A binder for the bacterial mRNA interferase toxin RelE faced a chemically mixed surface. Across a strand and neighbouring helices, valine, leucine and tryptophan side chains lay among charges of both signs. The problem was to cover the nonpolar groups while finding partners for any polar groups deprived of water.

The RelE sequence was: MGVEYVVEWDPKALKELRKLDGAVRLQFLKKLEERQGRPRVPGDALHGMKDCYKIKLRGAGYRLVYRVEDERIVILVLAIGKRERSLVYEQAGKR

The starting nanobody (VHH) was: QVQLVETGGGLVQPGGSLRLSCTASGFLLNIGALNWVRQAPGKGLEWLSGIDLLDGSIYYVDSVKGRFTISRDNAKNTLYLQMNSLQPDDTAVYFCARSLLEVRGNPREMDYWGQGTQVTVSS

A model of the two together, with the target as the first chain:
């Protein structure tokens, strides 16, 4: 019954991923793999951003924002950055 | 969950050729690399070649340049290793493995491995 969603990357999000320390980058990639079977996690839904969710890393202060596109069975990664005054969410919204 | 399955190993005479295949399933990230690694009897793991999944860059260890060719069929999610001019010291178990960070030739950075396929070059 489970369907695995394919991860796609906004070009700016990919650039942000490559700038991360390797340990932080690996943690995000592993968490994305975990979400591929059930990408809609109610506790991480973003207000005001339809179909968008966040991944938080314990202790790191970074956020990854993605949109779920059920029609294409895709998780689109929109932005990665620190949760400083909602900047990462503002950037995700423009993409 | 990622699965990697190698096929195409076997017995070949010196100077011969083999083509190995690695089929990936559940492999949904388009980032990282797919690699070929071998382990000869009584020896450690030796990285041979890799393809970056994002930009398609290809790398080889010097000892196999000119004899081995890595390629990928994205539609079949399959990685290939064409091995020519095989010698007895190419005898090994050949593994397909994924790395998420970079193509580096470091087997420790590889998080998913196939079961391996035996290649025997018999004089």
């Amino acid at each position: 019954m489970g369907v695995e969603y394919v991860v796609e990357w906004d070009p700016k999000a990919l650039k942000e991923l490559r700038k991360l320390d390797g340990a932080v980058r690996l943690q995000f990639l592993k968490k994305l793999e975990e979400r591929q079977g059930r990408p809609r996690v109610p506790g991480d839904a973003l207000h005001g951003m339809k179909d968008c969710y966040k991944i938080k890393l314990r202790g790191a202060g970074y956020r990854l924002v993605y949109r779920v596109e059920d029609e294409r069975i895709v998780i689109l990664v929109l932005a990665i950055g620190k949760r400083e005054r909602s900047l990462v969410y503002e950037q995700a919204g423009k993409r | 969950q990622v699965q990697l399955v190698e096929t195409g190993g076997g017995l070949v005479q010196p100077g011969g050729s083999l083509r190995l295949s690695c089929t990936a399933s559940g492999f949904l990230l388009n980032i990282g690399a797919l690699n070929w690694v071998r382990q000869a009897p009584g020896k450690g793991l030796e990285w041979l070649s890799g393809i970056d999944l994002l930009d398609g860059s290809i790398y080889y260890v010097d000892s196999v340049k000119g004899r081995f060719t890595i390629s990928r069929d994205n539609a079949k999610n399959t990685l290939y290793l064409q091995m020519n001019s095989l010698q007895p010291d190419d005898t090994a178990v050949y593994f397909c493995a994924r790395s998420l960070l970079e193509v580096r030739g470091n087997p420790r950075e590889m998080d998913y491995w196939g079961q391996g396929t035996q290649v025997t070059v018999s004089s």

Every binding outcome was computed from a predicted structure, and nothing was measured. Residues were numbered sequentially along each chain, without an antibody numbering scheme.

## Design 1: F27N/I58T

F27N/I58T was expected to enhance affinity over the starting nanobody and became the current lead. In CDR1, F27 had made no lasting contact, whereas N27 hydrogen-bonded to RelE E4 and Q36 and rested against V6. Binder Y112 also gained a hydrogen bond to target E33. Position 58, in CDR2, engaged RelE in neither form, but the two substitutions were not separated.

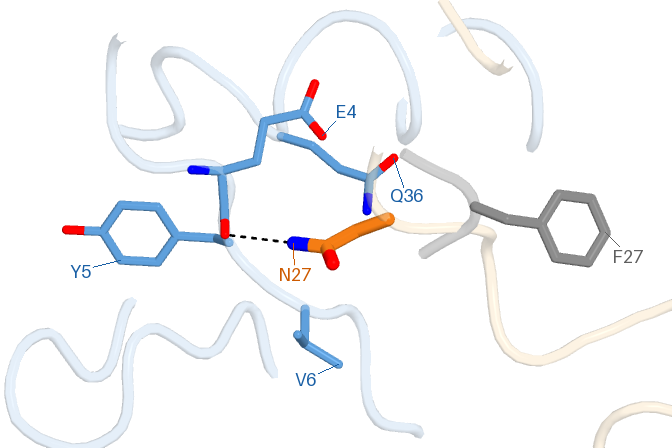
F27N beside RelE E4, Y5, V6 and Q36, with the old side chain gray, the new one orange and target residues blue. The close-ups each come from a single predicted structure, whose polar contacts are dashed; the text counts only contacts that most of the models share.

## Design 2: G26R/R98Q

The G26R/R98Q variant was expected to be a weaker binder than the current lead. R26 formed a CDR1 salt bridge with target E4, which glycine had only grazed. In CDR3, Q98 escaped the like charge of target K30 but surrendered the salt bridge to E33, and binder N30 lost its hydrogen bond to RelE W9. The losses apparently outweighed the gains.

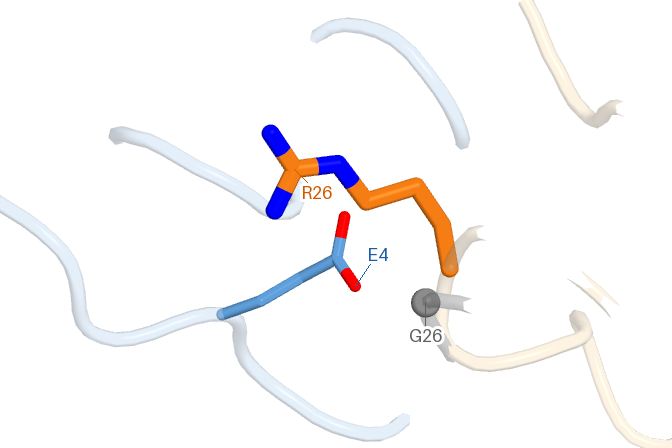
G26R beside RelE E4.

## Design 3: N30L/R98Y

N30L/R98Y was expected to reduce affinity greatly. No reliable binding geometry emerged. Leucine's side chain could not reproduce the hydrogen bond from N30 in CDR1 to target W9, and tyrosine lacked the charge to pair with target E33. Either loss could have been responsible.

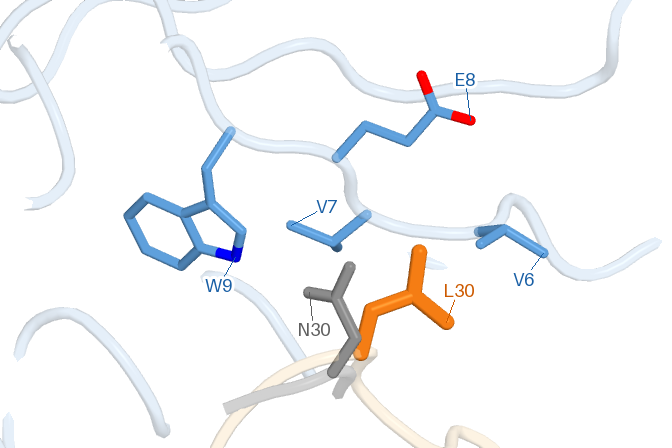
N30L laid onto the earlier pose, with RelE V6, V7, E8 and W9.

## Design 4: I31L/L34M

With I31L/L34M in CDR1, the nanobody was expected to be a stronger binder, and both substitutions were carried forward. I31 had touched target W9, L17 and L29; in a shifted pose, L31 met V7, L32 and E33. Binder N30 gained packing against target V7 and a hydrogen bond to Q36. Moving the side-chain branch away from the backbone may have reseated the loop, although M34, itself out of contact, could have acted indirectly.

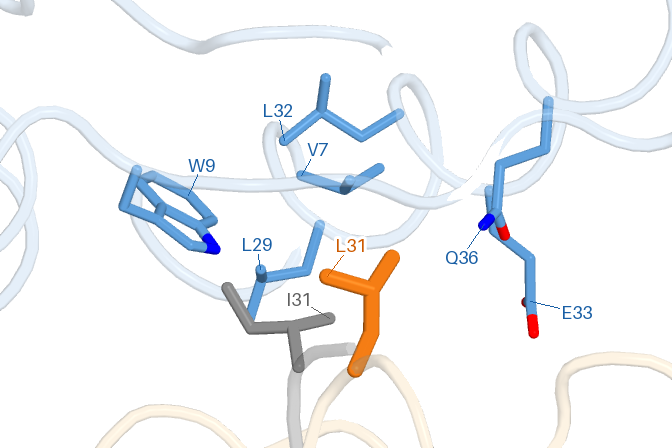
I31L with the old binder laid onto the new pose, among RelE V7, W9, L29, L32, E33 and Q36.

## Design 5: N30Y

N30Y alone was expected to reduce affinity sharply. Asparagine had fitted against target V6 and V7 while hydrogen-bonding to the V7 backbone and Q36. The variant could not be placed with confidence, suggesting that a bulky ring could not replace this compact amide.

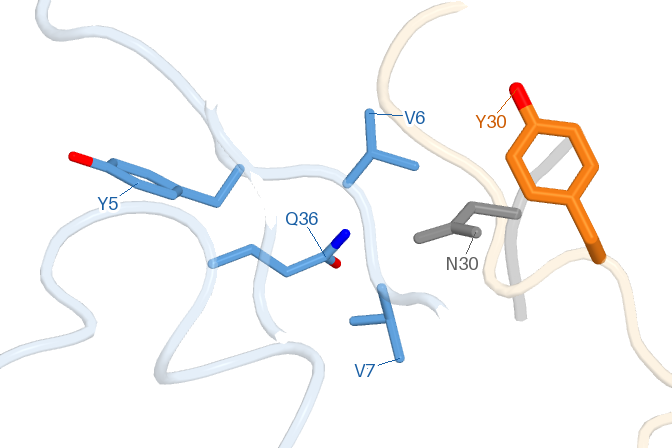
N30Y beside RelE Y5, V6, V7 and Q36.

## Design 6: D55M/L100F

A much weaker binder was expected from D55M/L100F, whose position on RelE was uncertain. Methionine removed the CDR2 charge that had paired with target R18. In CDR3, phenylalanine may have crowded the helical patch of target L26, L29 and K30 where leucine had rested.

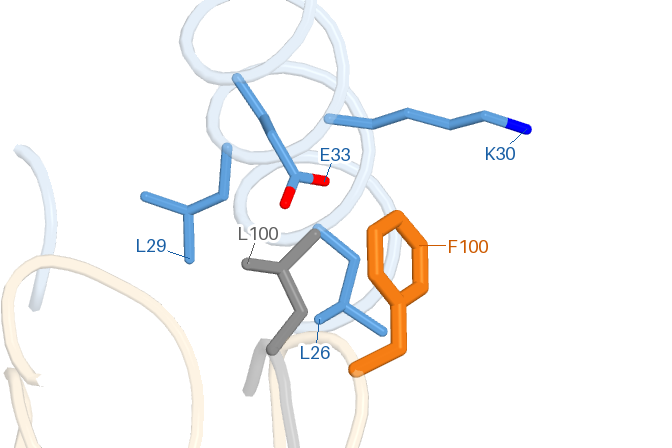
L100F beside RelE L26, L29, K30 and E33.

## Design 7: R98K

R98K was expected to reduce affinity substantially. Although still positive, lysine did not keep the salt bridge to target E33. The pose shifted, and binder N30 lost its hydrogen bonds to RelE V7 and Q36. Arginine's longer reach and forked guanidinium group therefore seemed to matter beyond charge alone.

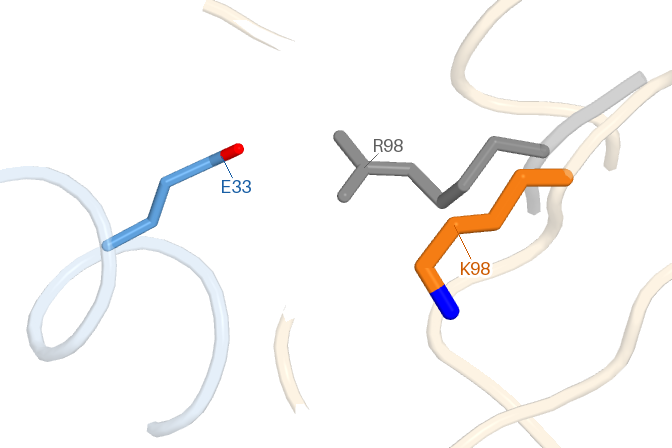
R98K beside RelE E33.

## Design 8: L54F/R98Y

The L54F/R98Y design was expected to be a far weaker binder. L54, in CDR2, had lain against target W9 and L14, while R98 had paired with E33. Without a dependable model of the complex, a poorly fitting ring could not be distinguished from the missing salt bridge as the cause.

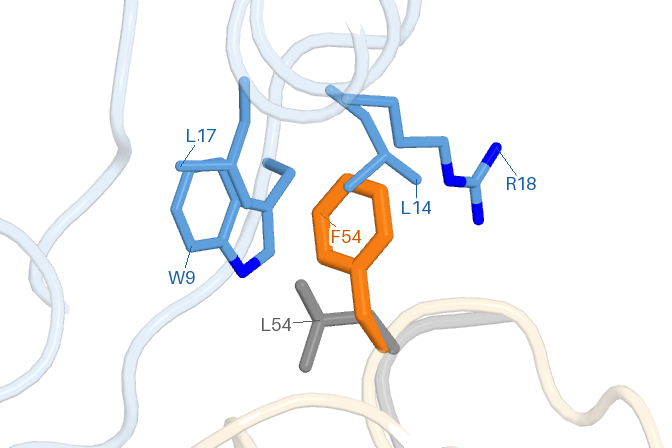
L54F laid onto the earlier pose, with RelE W9, L14, L17 and R18.

## Design 9: N30L/D55I

Together, N30L/D55I were expected to reduce affinity severely, and no convincing pose remained. Hydrocarbon replaced the polar partners of the target's V7 backbone, Q36 and R18. Side chains of similar size probably could not compensate for the lost hydrogen bonds and charge.

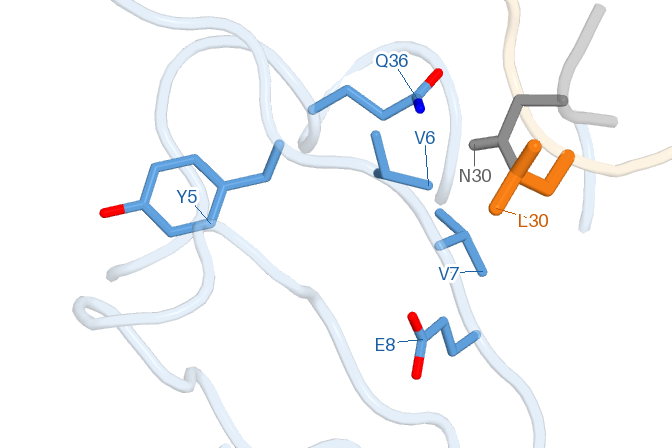
N30L laid onto the earlier pose, with RelE Y5, V6, V7, E8 and Q36.

## Design 10: N27F

N27F, a return to the starting residue, was expected to enhance affinity and gave the new current lead. Hydrogen bonds to the backbone of target E4 and Y5 disappeared, F27 only brushed target E33, and binder L28 came to rest against RelE E4. These contacts did not readily explain the gain, but asparagine was evidently dispensable in this background.

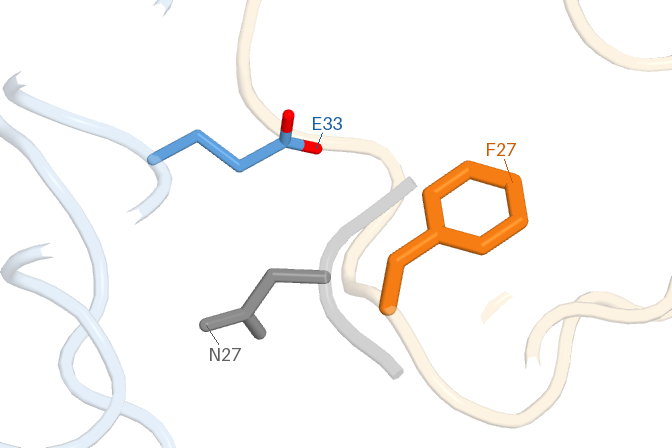
N27F near RelE E33, with the old binder laid onto the new pose.

## Design 11: L31S

With L31S, a far weaker binder was expected. Leucine had packed among target V7, L32 and E33, and the variant found no well-defined placement. Small, polar serine presumably left that space unfilled.

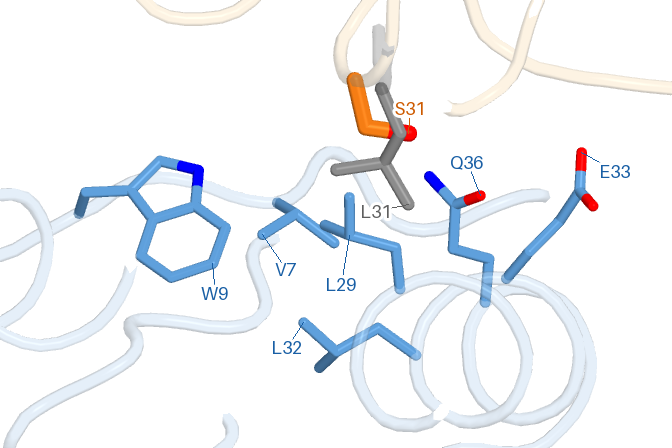
L31S laid onto the earlier pose, with RelE V7, W9, L29, L32, E33 and Q36.

## Design 12: N30L/E102Y

N30L/E102Y was expected to reduce affinity markedly. It removed both the amide that had bonded to target V7 and Q36 and the CDR3 carboxylate that had paired with target R25. The complex was poorly defined, and each substitution's share was unknown.

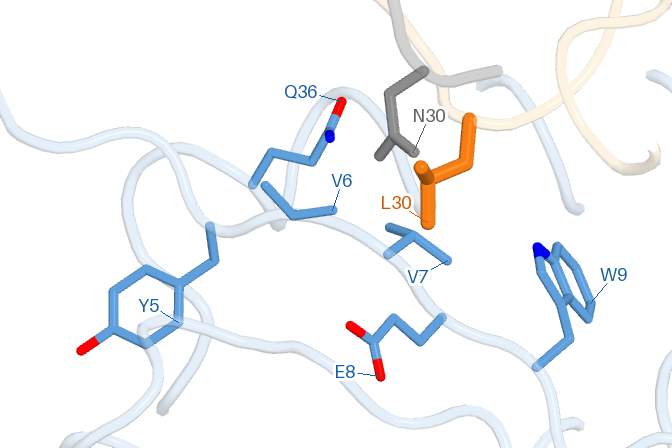
N30L laid onto the earlier pose, with RelE Y5 through W9 and Q36.

## Design 13: L28D/L54F

The L28D/L54F variant was expected to be a much weaker binder, with no trustworthy pose. L28, in CDR1, had touched target E4, which aspartate might repel. Phenylalanine may also have fitted less well than leucine against target W9 and L14.

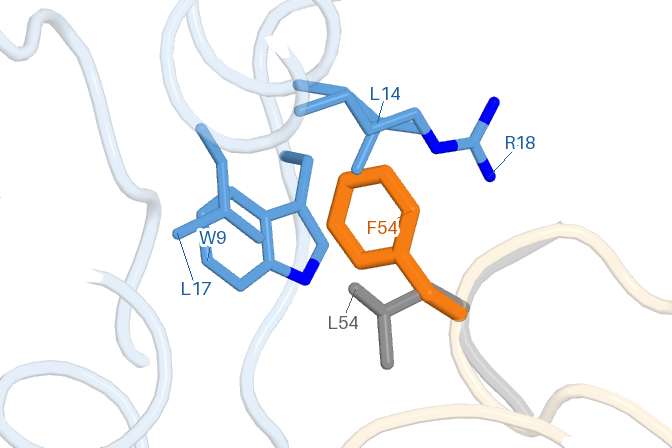
L54F laid onto the earlier pose, with RelE W9, L14, L17 and R18.

## Design 14: N30D/M34L

N30D/M34L was expected to reduce affinity greatly, leaving the binding mode unresolved. Aspartate kept asparagine's shape but could not donate side-chain hydrogen bonds, a plausible handicap beside the target's V7 backbone and Q36. M34 had made no persistent contact, though its reversion could have contributed.

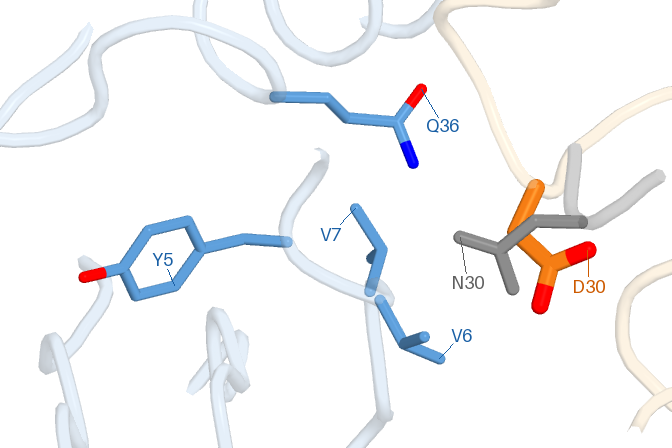
N30D beside RelE Y5, V6, V7 and Q36.

## Design 15: N30L/L54V

From N30L/L54V, a far weaker binder was expected. Leucine forfeited the hydrogen bonds at position 30, and the shorter valine may have fallen short of target W9 and L14. No reliable complex was available to confirm either explanation.

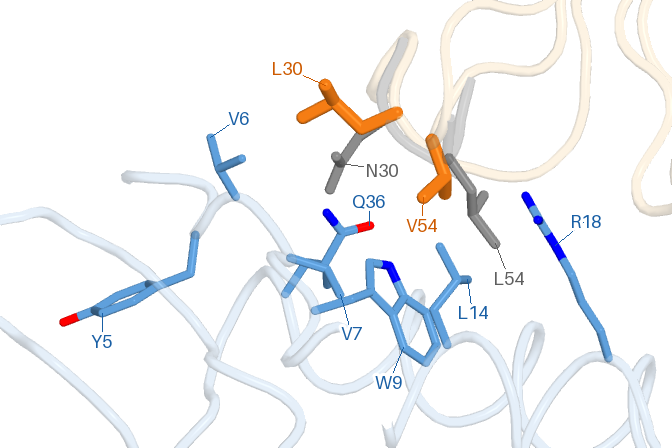
N30L/L54V laid onto the earlier pose, with RelE Y5, V6, V7, W9, L14, R18 and Q36.

## Design 16: L31S/D55A

L31S/D55A was expected to reduce affinity steeply and could not be positioned reliably. It removed the leucine beside target V7, L32 and E33, along with the charge facing R18. Because L31S alone had a similar predicted effect, the cost of D55A remained unclear.

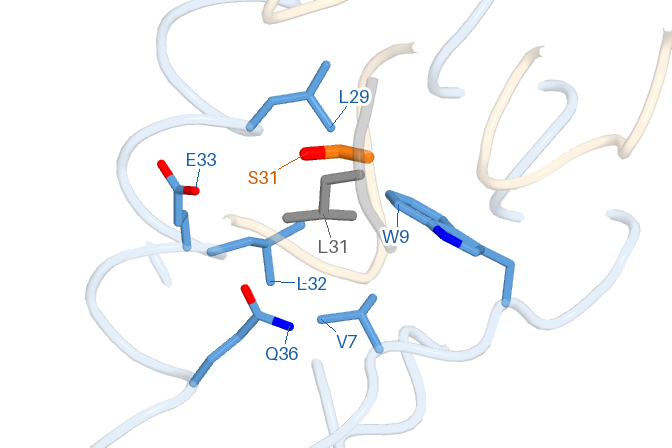
L31S laid onto the earlier pose, with RelE V7, W9, L29, L32, E33 and Q36.

## Preferences of the site

Design 10 was the best overall and was expected to be a far stronger binder than the starting nanobody, from which it differed by I31L/L34M/I58T.

Its sequence was: QVQLVETGGGLVQPGGSLRLSCTASGFLLNLGAMNWVRQAPGKGLEWLSGIDLLDGSTYYVDSVKGRFTISRDNAKNTLYLQMNSLQPDDTAVYFCARSLLEVRGNPREMDYWGQGTQVTVSS

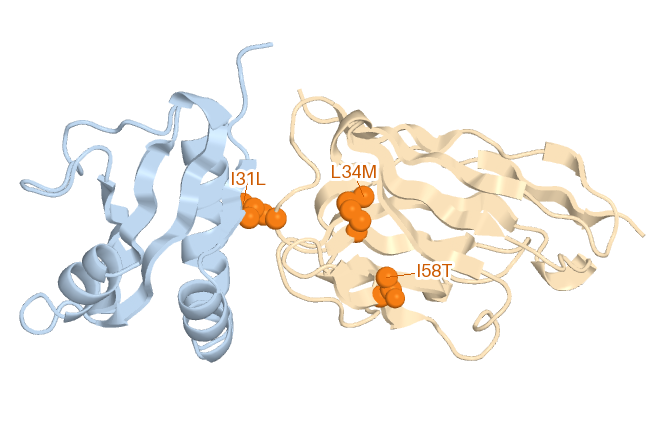
The final complex, with RelE pale blue, the nanobody pale orange and side chains differing from the start as orange spheres.

The predictions most clearly favored three binder residues, each tested by a single substitution: a compact amide at N30 for the target's V7 backbone and Q36, an aliphatic L31 against target V7, L32 and E33, and arginine at 98 for target E33.

The favored interface also placed leucines at binder positions 28 (against target E4), 54 (W9 and L14), 100 (L26, L29 and K30) and 101 (L26), with acidic residues at 55 and 102 opposite target R18 and R25. These preferences were less certain, since L101 was never varied and the others changed only in pairs.

The predictions argued against serine at 31, lysine at 98 and tyrosine at 30. More tentatively, they disfavored leucine or aspartate at 30, aromatic replacements for the contacting leucines, and neutral residues in place of the salt-bridging ones.